# A helical minibinder against a bacterial DNA-binding protein

A phenylalanine stands out on the surface of this target, a bacterial DNA-binding protein, its aromatic ring set among a proline, a lysine and an arginine. A 63-residue minibinder lies across this patch and the neighboring helices.

Target sequence: MLNAFRNYNRSNLLEVPKIKDLIYEIRGEQVMLDSDLALAYEVETRRINEAVARNKNKFPERFSWILTEDDLLNLRSQFATSSLKNNYGGRRYDIRVFTEQGVAMLATILKSKTAIEISIHIMDAFVTM

Starting binder sequence: DINEAFLKLFKKVLEAMKKRGASEELVKDMEEIIEAYAGGDRDDELYTAFAQVLEKYLEWKKQ

The binder's helix 3 runs past target F63, Q101 and M105, while its helix 1 meets target I116 and I120. Each candidate makes one change to the reference, the best design so far. All structures and binding effects are computed predictions, and experiments might show something different.

## Nonpolar and aromatic residues on helices 1 and 3

The first candidate changes L to I at position 9, where the binder's leucine rests against target I116 and I120. The calculation strongly disfavors it. Isoleucine keeps both partners and adds target S119, but binder I2 loses target I116 and binder K12 loses target I120. Branching next to the backbone probably alters how helix 1 sits.

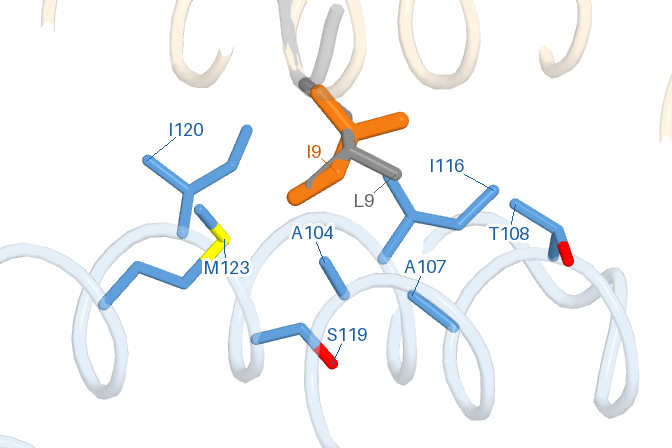
L to I at position 9, with the old side chain gray, the new one orange, and target residues including I116, S119 and I120 blue. Throughout, dashed lines are the polar contacts of just the one model drawn; the text goes by what most predictions agree on, which may be fewer bonds.

On helix 3, binder L54 lies against target F63 and Q101. Changing L to I at position 54 is predicted to weaken binding greatly. The variant cannot be placed reliably, so its contacts are unknown. Since the two residues are isomers, shape or helix preference is a likelier cause than size.

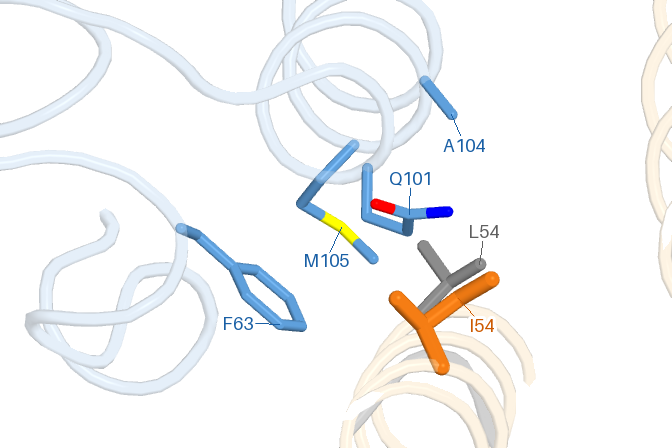
L to I at position 54, with target F63, Q101, A104 and M105.

Changing L to V at position 54 shortens the side chain that meets target F63 and Q101. This candidate ranks far lower than the reference, and its placement is also uncertain. Valine shares isoleucine's branch at the beta carbon, which suits helices less well and may keep it from filling leucine's space.

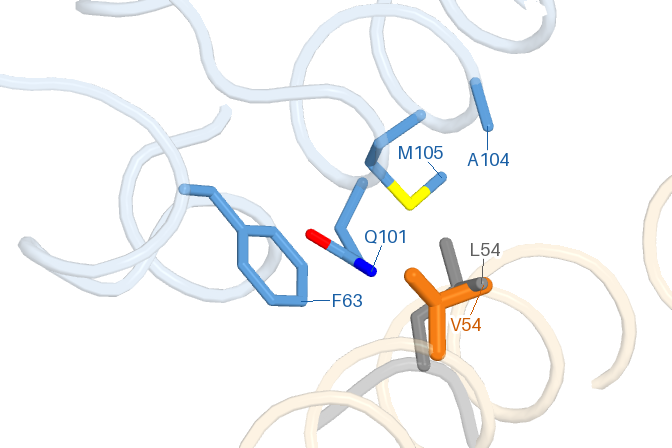
L to V at position 54, laid onto the reference pose beside target F63, Q101, A104 and M105.

Binder Y57 only grazes target Q101, and changing Y to F at position 57 removes its hydroxyl group. The change is predicted to diminish binding. Phenylalanine grazes Q101 in the same way, so the contacts do not explain the loss.

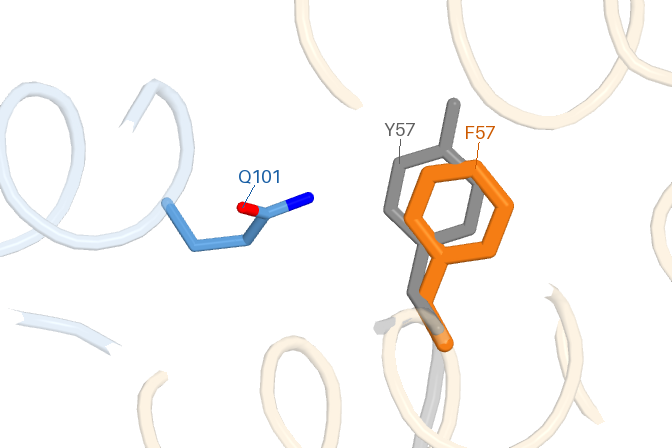
Y to F at position 57, beside target Q101.

Changing L to R at position 9 puts a long, charged side chain where leucine meets target I116 and I120. It is predicted to be severely damaging. No dependable bound arrangement emerges, plausibly because these nonpolar neighbors cannot compensate for stripping water from a charge.

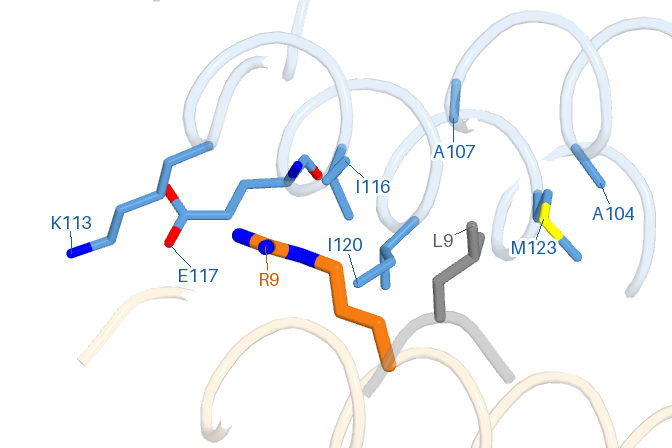
L to R at position 9, overlaid on the reference pose near target I116, E117, I120 and M123.

## Along helix 3

Binder K61 forms a salt bridge with target E100. The next candidate changes K to M at position 61, and it is predicted to strengthen binding. Methionine only brushes target E100 and Q101, while binder K12 gains packing against target D124. An exposed salt bridge can be worth little, and a neutral chain may be cheaper to shield from water here, though such light contacts leave the reason uncertain. This candidate becomes the reference, carrying M61 forward.

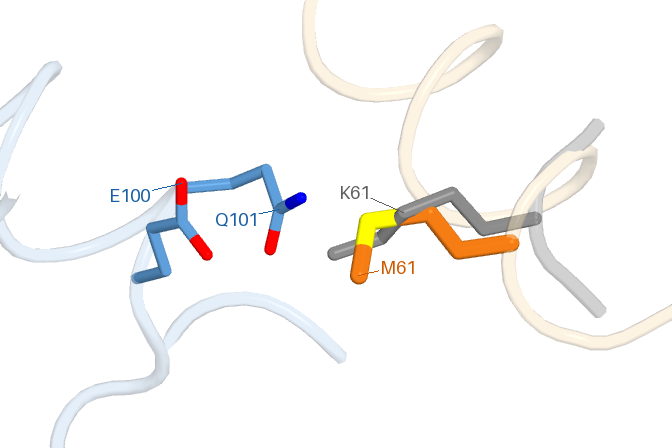
K to M at position 61, with target E100 and Q101.

Changing A to Q at position 51 enlarges a residue that sits against target K58. The candidate ranks lower. Glutamine keeps K58 and reaches target M105, but binder F50 loses M105, and the salt bridge from binder D44 to K58 disappears. The longer chain seems to displace its neighbors' interactions.

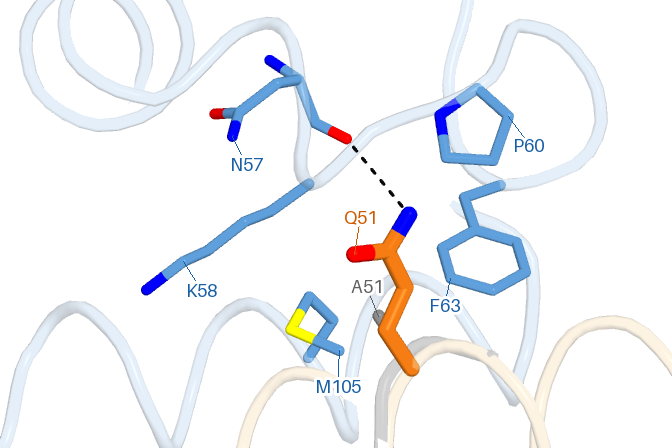
A to Q at position 51, among target N57, K58, P60, F63 and M105.

Binder E55 lies against target P60 and F63, both nonpolar. Changing E to L at position 55 is disfavored by the calculation. Leucine touches the same pair, and binder K12 no longer packs against target D124. Glutamate's methylene groups may already supply the useful contact while its charge stays in water.

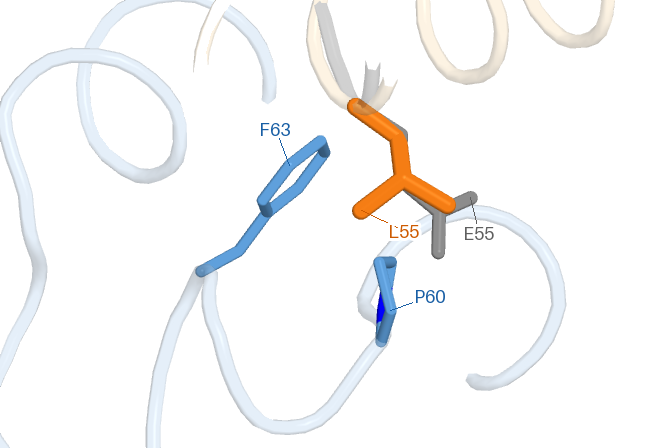
E to L at position 55, next to target P60 and F63.

In the current reference, binder L54 touches target F63, Q101 and M105. Changing L to S at position 54 is predicted to diminish binding sharply. Serine retains only F63, and contacts fade elsewhere, including binder Y57 with target Q101 and binder V13 with target M123. A small polar residue probably leaves a gap at a site that needs leucine's bulk and shape.

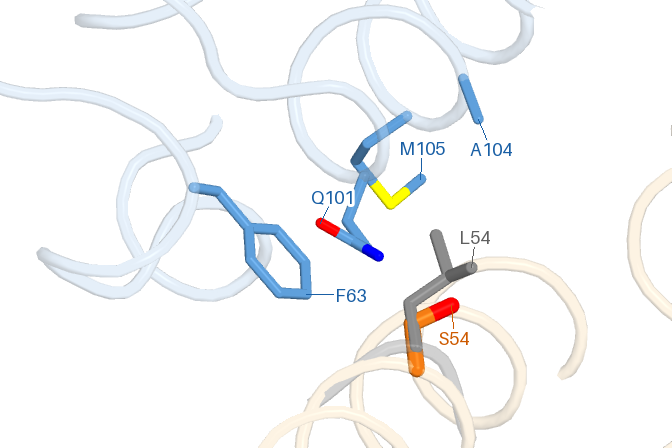
L to S at position 54, with target F63, Q101, A104 and M105.

## Around target E100

From helix 1, binder R20 forms a salt bridge with target E100 and leans on target V127. Changing R to I at position 20 is predicted to weaken binding. Isoleucine gives up both interactions and just skims target T128. It presumably lacks the reach and charge that this edge calls for.

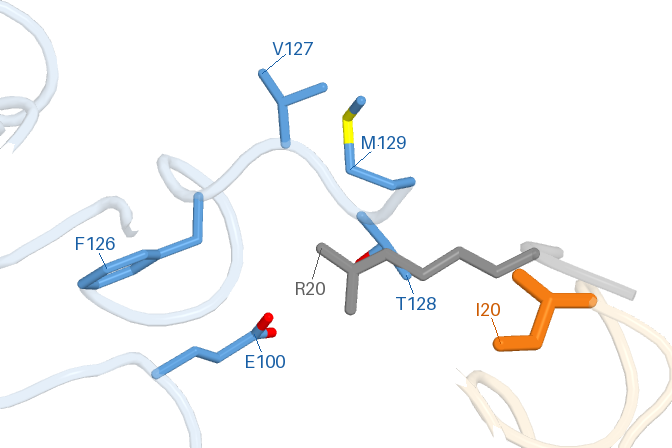
R to I at position 20, with target E100 and the stretch from F126 to M129.

Changing R to F at position 20 replaces the same link to target E100 and V127 with an aromatic ring. The calculation disfavors this candidate. The ring settles against target M129, but the salt bridge is gone and, as with isoleucine, binder K12 and V13 lose packing against target D124 and M123, respectively. New nonpolar contact apparently does not make up for arginine.

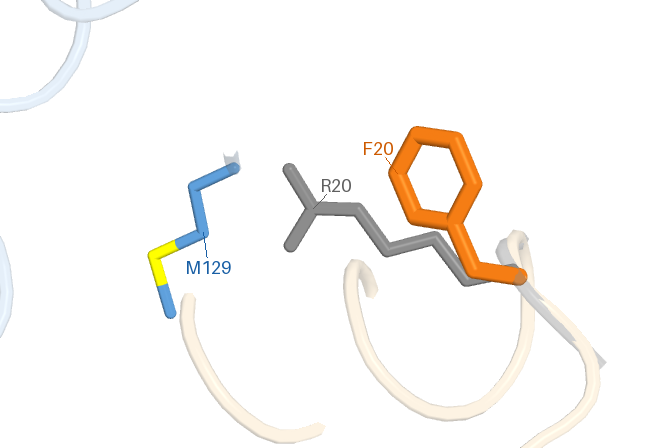
R to F at position 20 near target M129, with the old binder laid onto the new pose.

Binder M61 lightly touches target E100 and Q101. Changing M to E at position 61 is predicted to be highly damaging. Glutamate keeps only a faint contact with Q101, and binder Y57 loses its packing there. Repulsion from target E100 is the likely cause, consistent with both lysine and methionine faring better.

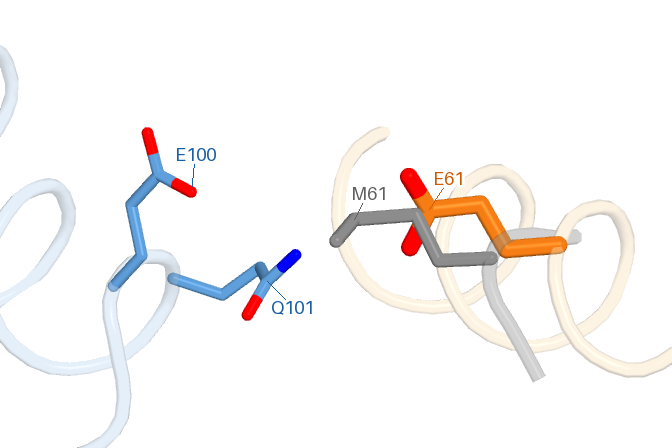
M to E at position 61, beside target E100 and Q101.

## Helix 1 against target I116

Changing L to K at position 9 places a flexible amine-bearing chain where leucine meets target I116 and I120. The candidate ranks far lower. The binder adopts a different pose, with lysine touching and hydrogen bonding to target H121. As with arginine, the original nonpolar site seems unable to house a charge.

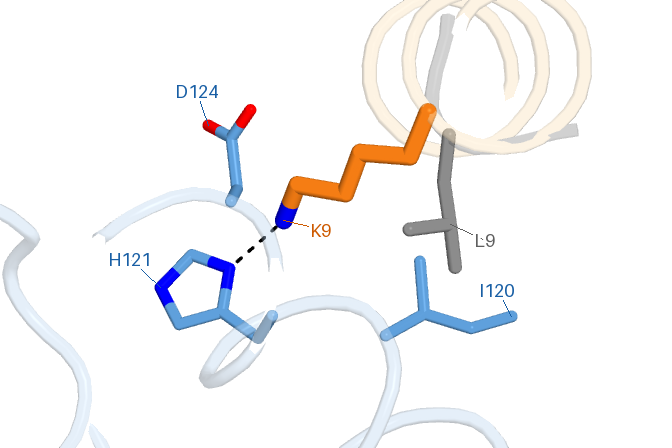
L to K at position 9, with the old binder laid onto the new pose near target I120, H121 and D124.

Binder F6 contacts target T108, K111 and I116. Changing F to L at position 6 is predicted to boost binding. Leucine keeps T108 and I116 and releases K111. Binder L9 gains target A107 and S119, while binder I2 moves from target K111 and I116 to K113. The smaller side chain may let helix 1 settle more closely around L9. The reference now carries both L6 and M61.

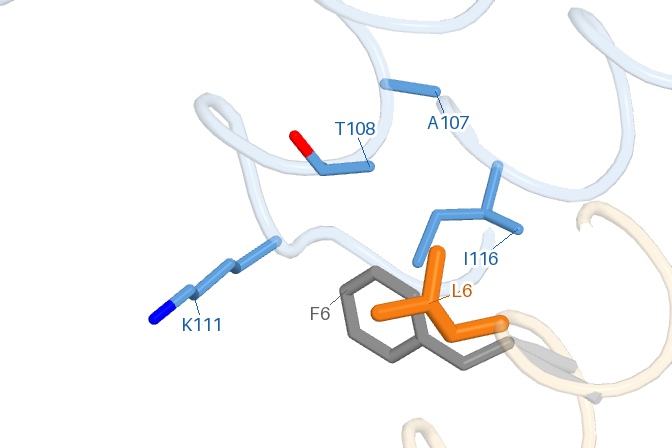
F to L at position 6, among target A107, T108, K111 and I116.

## Helix 3 beside charged target residues

Binder K62 lies against target E29 and forms a salt bridge with it. Changing K to R at position 62 is predicted to be tolerated, with no clear gain, so the reference keeps lysine. Arginine preserves the bridge and touches target R62, where the nearby positive charge may offset the added contact.

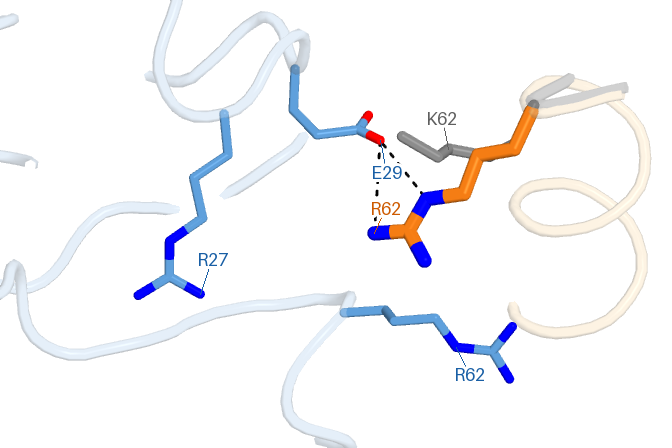
K to R at binder position 62, with target R27, E29 and R62.

The change of A to Q at position 51 is now made in the reference containing L6, where alanine still rests on target K58. It is predicted to diminish binding. Glutamine adds target F63 and M105, while binder L9 loses target S119 and M123. In both backgrounds, extra bulk here appears to buy local contact at the expense of fit elsewhere.

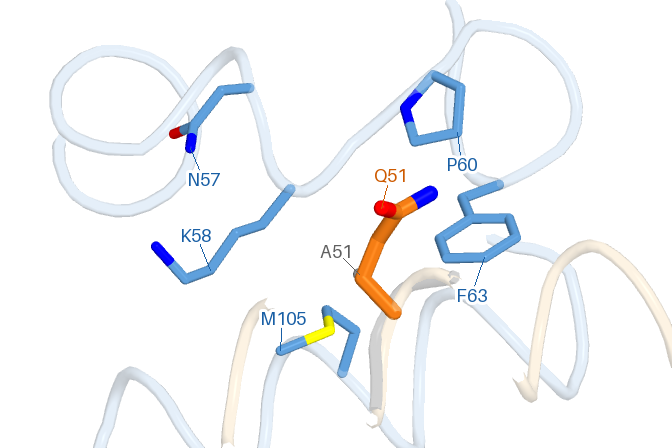
A to Q at position 51, with target residues including K58, F63 and M105.

## The N-terminal turns of helix 1

Binder L9 now sits among target A107, S119, I120 and M123. In this setting, changing L to I at position 9 is disfavored by the calculation. Isoleucine trades S119 for target I116, and binder V13 loses target M123. The penalty is milder than in the starting design, but again suggests that beta branching disturbs neighboring packing.

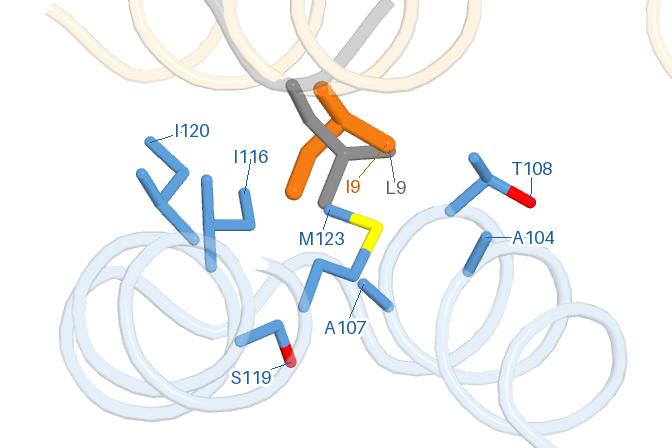
L to I at position 9, surrounded by target residues including A107, I116, S119, I120 and M123.

Changing I to V at position 2 trims a residue that touches target K113. The candidate ranks about level with the reference, which stays unchanged. Valine contacts target K111 instead, as does binder Y47, while binder L9 loses target S119. The end of the helix seems able to accept either arrangement.

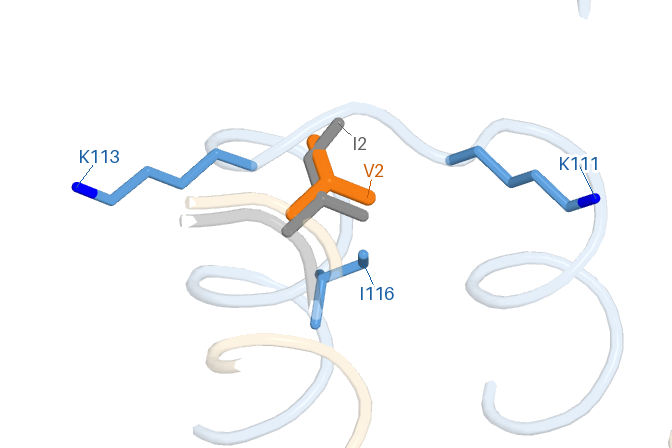
I to V at position 2, near target K111, K113 and I116.

Binder K8 makes only glancing contact with target I120. Changing K to F at position 8 is predicted to weaken binding. The ring lies against target L2 and I120, but binder L9 loses target A107 and S119, and binder K12 loses target M123. The added peripheral contact may draw helix 1 out of its seat.

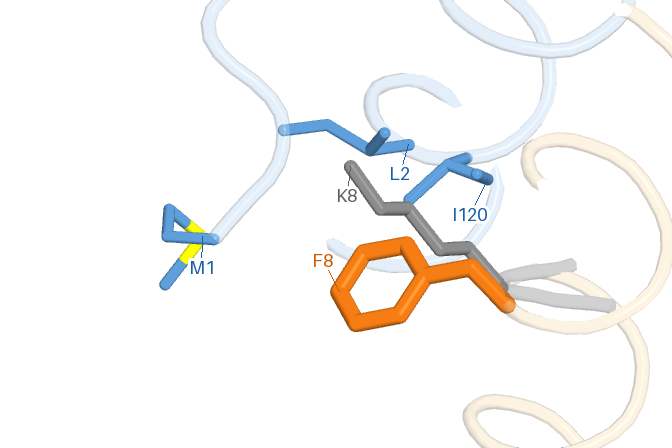
K to F at position 8, with target M1, L2 and I120.

## The whole interface

The best design combines K to M at position 61 with F to L at position 6. It ranks far higher than the start, and its interface is predicted with confidence.

Final binder sequence: DINEALLKLFKKVLEAMKKRGASEELVKDMEEIIEAYAGGDRDDELYTAFAQVLEKYLEWMKQ

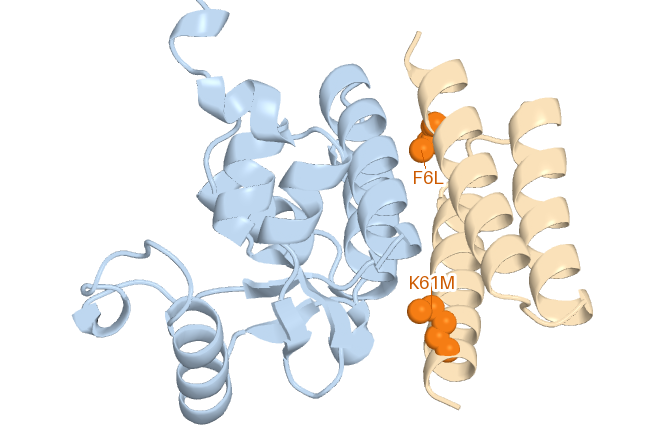
The final complex, with the target pale blue, the binder pale orange, and the side chains that differ from the start as orange spheres.

The predictions favor an interface built on leucine at binder positions 9 and 54. L9 fits among target A107, S119, I120 and M123, and L54 meets target F63, Q101 and M105. Beta-branched replacements are disfavored at both, as are positive charges at position 9 and serine at position 54. Nearby, the calculation prefers leucine to phenylalanine at position 6 and alanine to glutamine at position 51.

Around this core, the favored design pairs binder K12, R20, D44, E59 and K62 with target D124, E100, K58, R62 and E29, respectively. Of these, only positions 20 and 62 are varied: the first prefers arginine to the nonpolar residues tried, and the second accepts lysine or arginine. At position 61, the predictions favor methionine and strongly disfavor glutamate beside target E100. They also favor keeping binder K8, E55 and Y57 over their more hydrophobic replacements, and avoiding added bulk that gains a local contact while loosening the packing around it.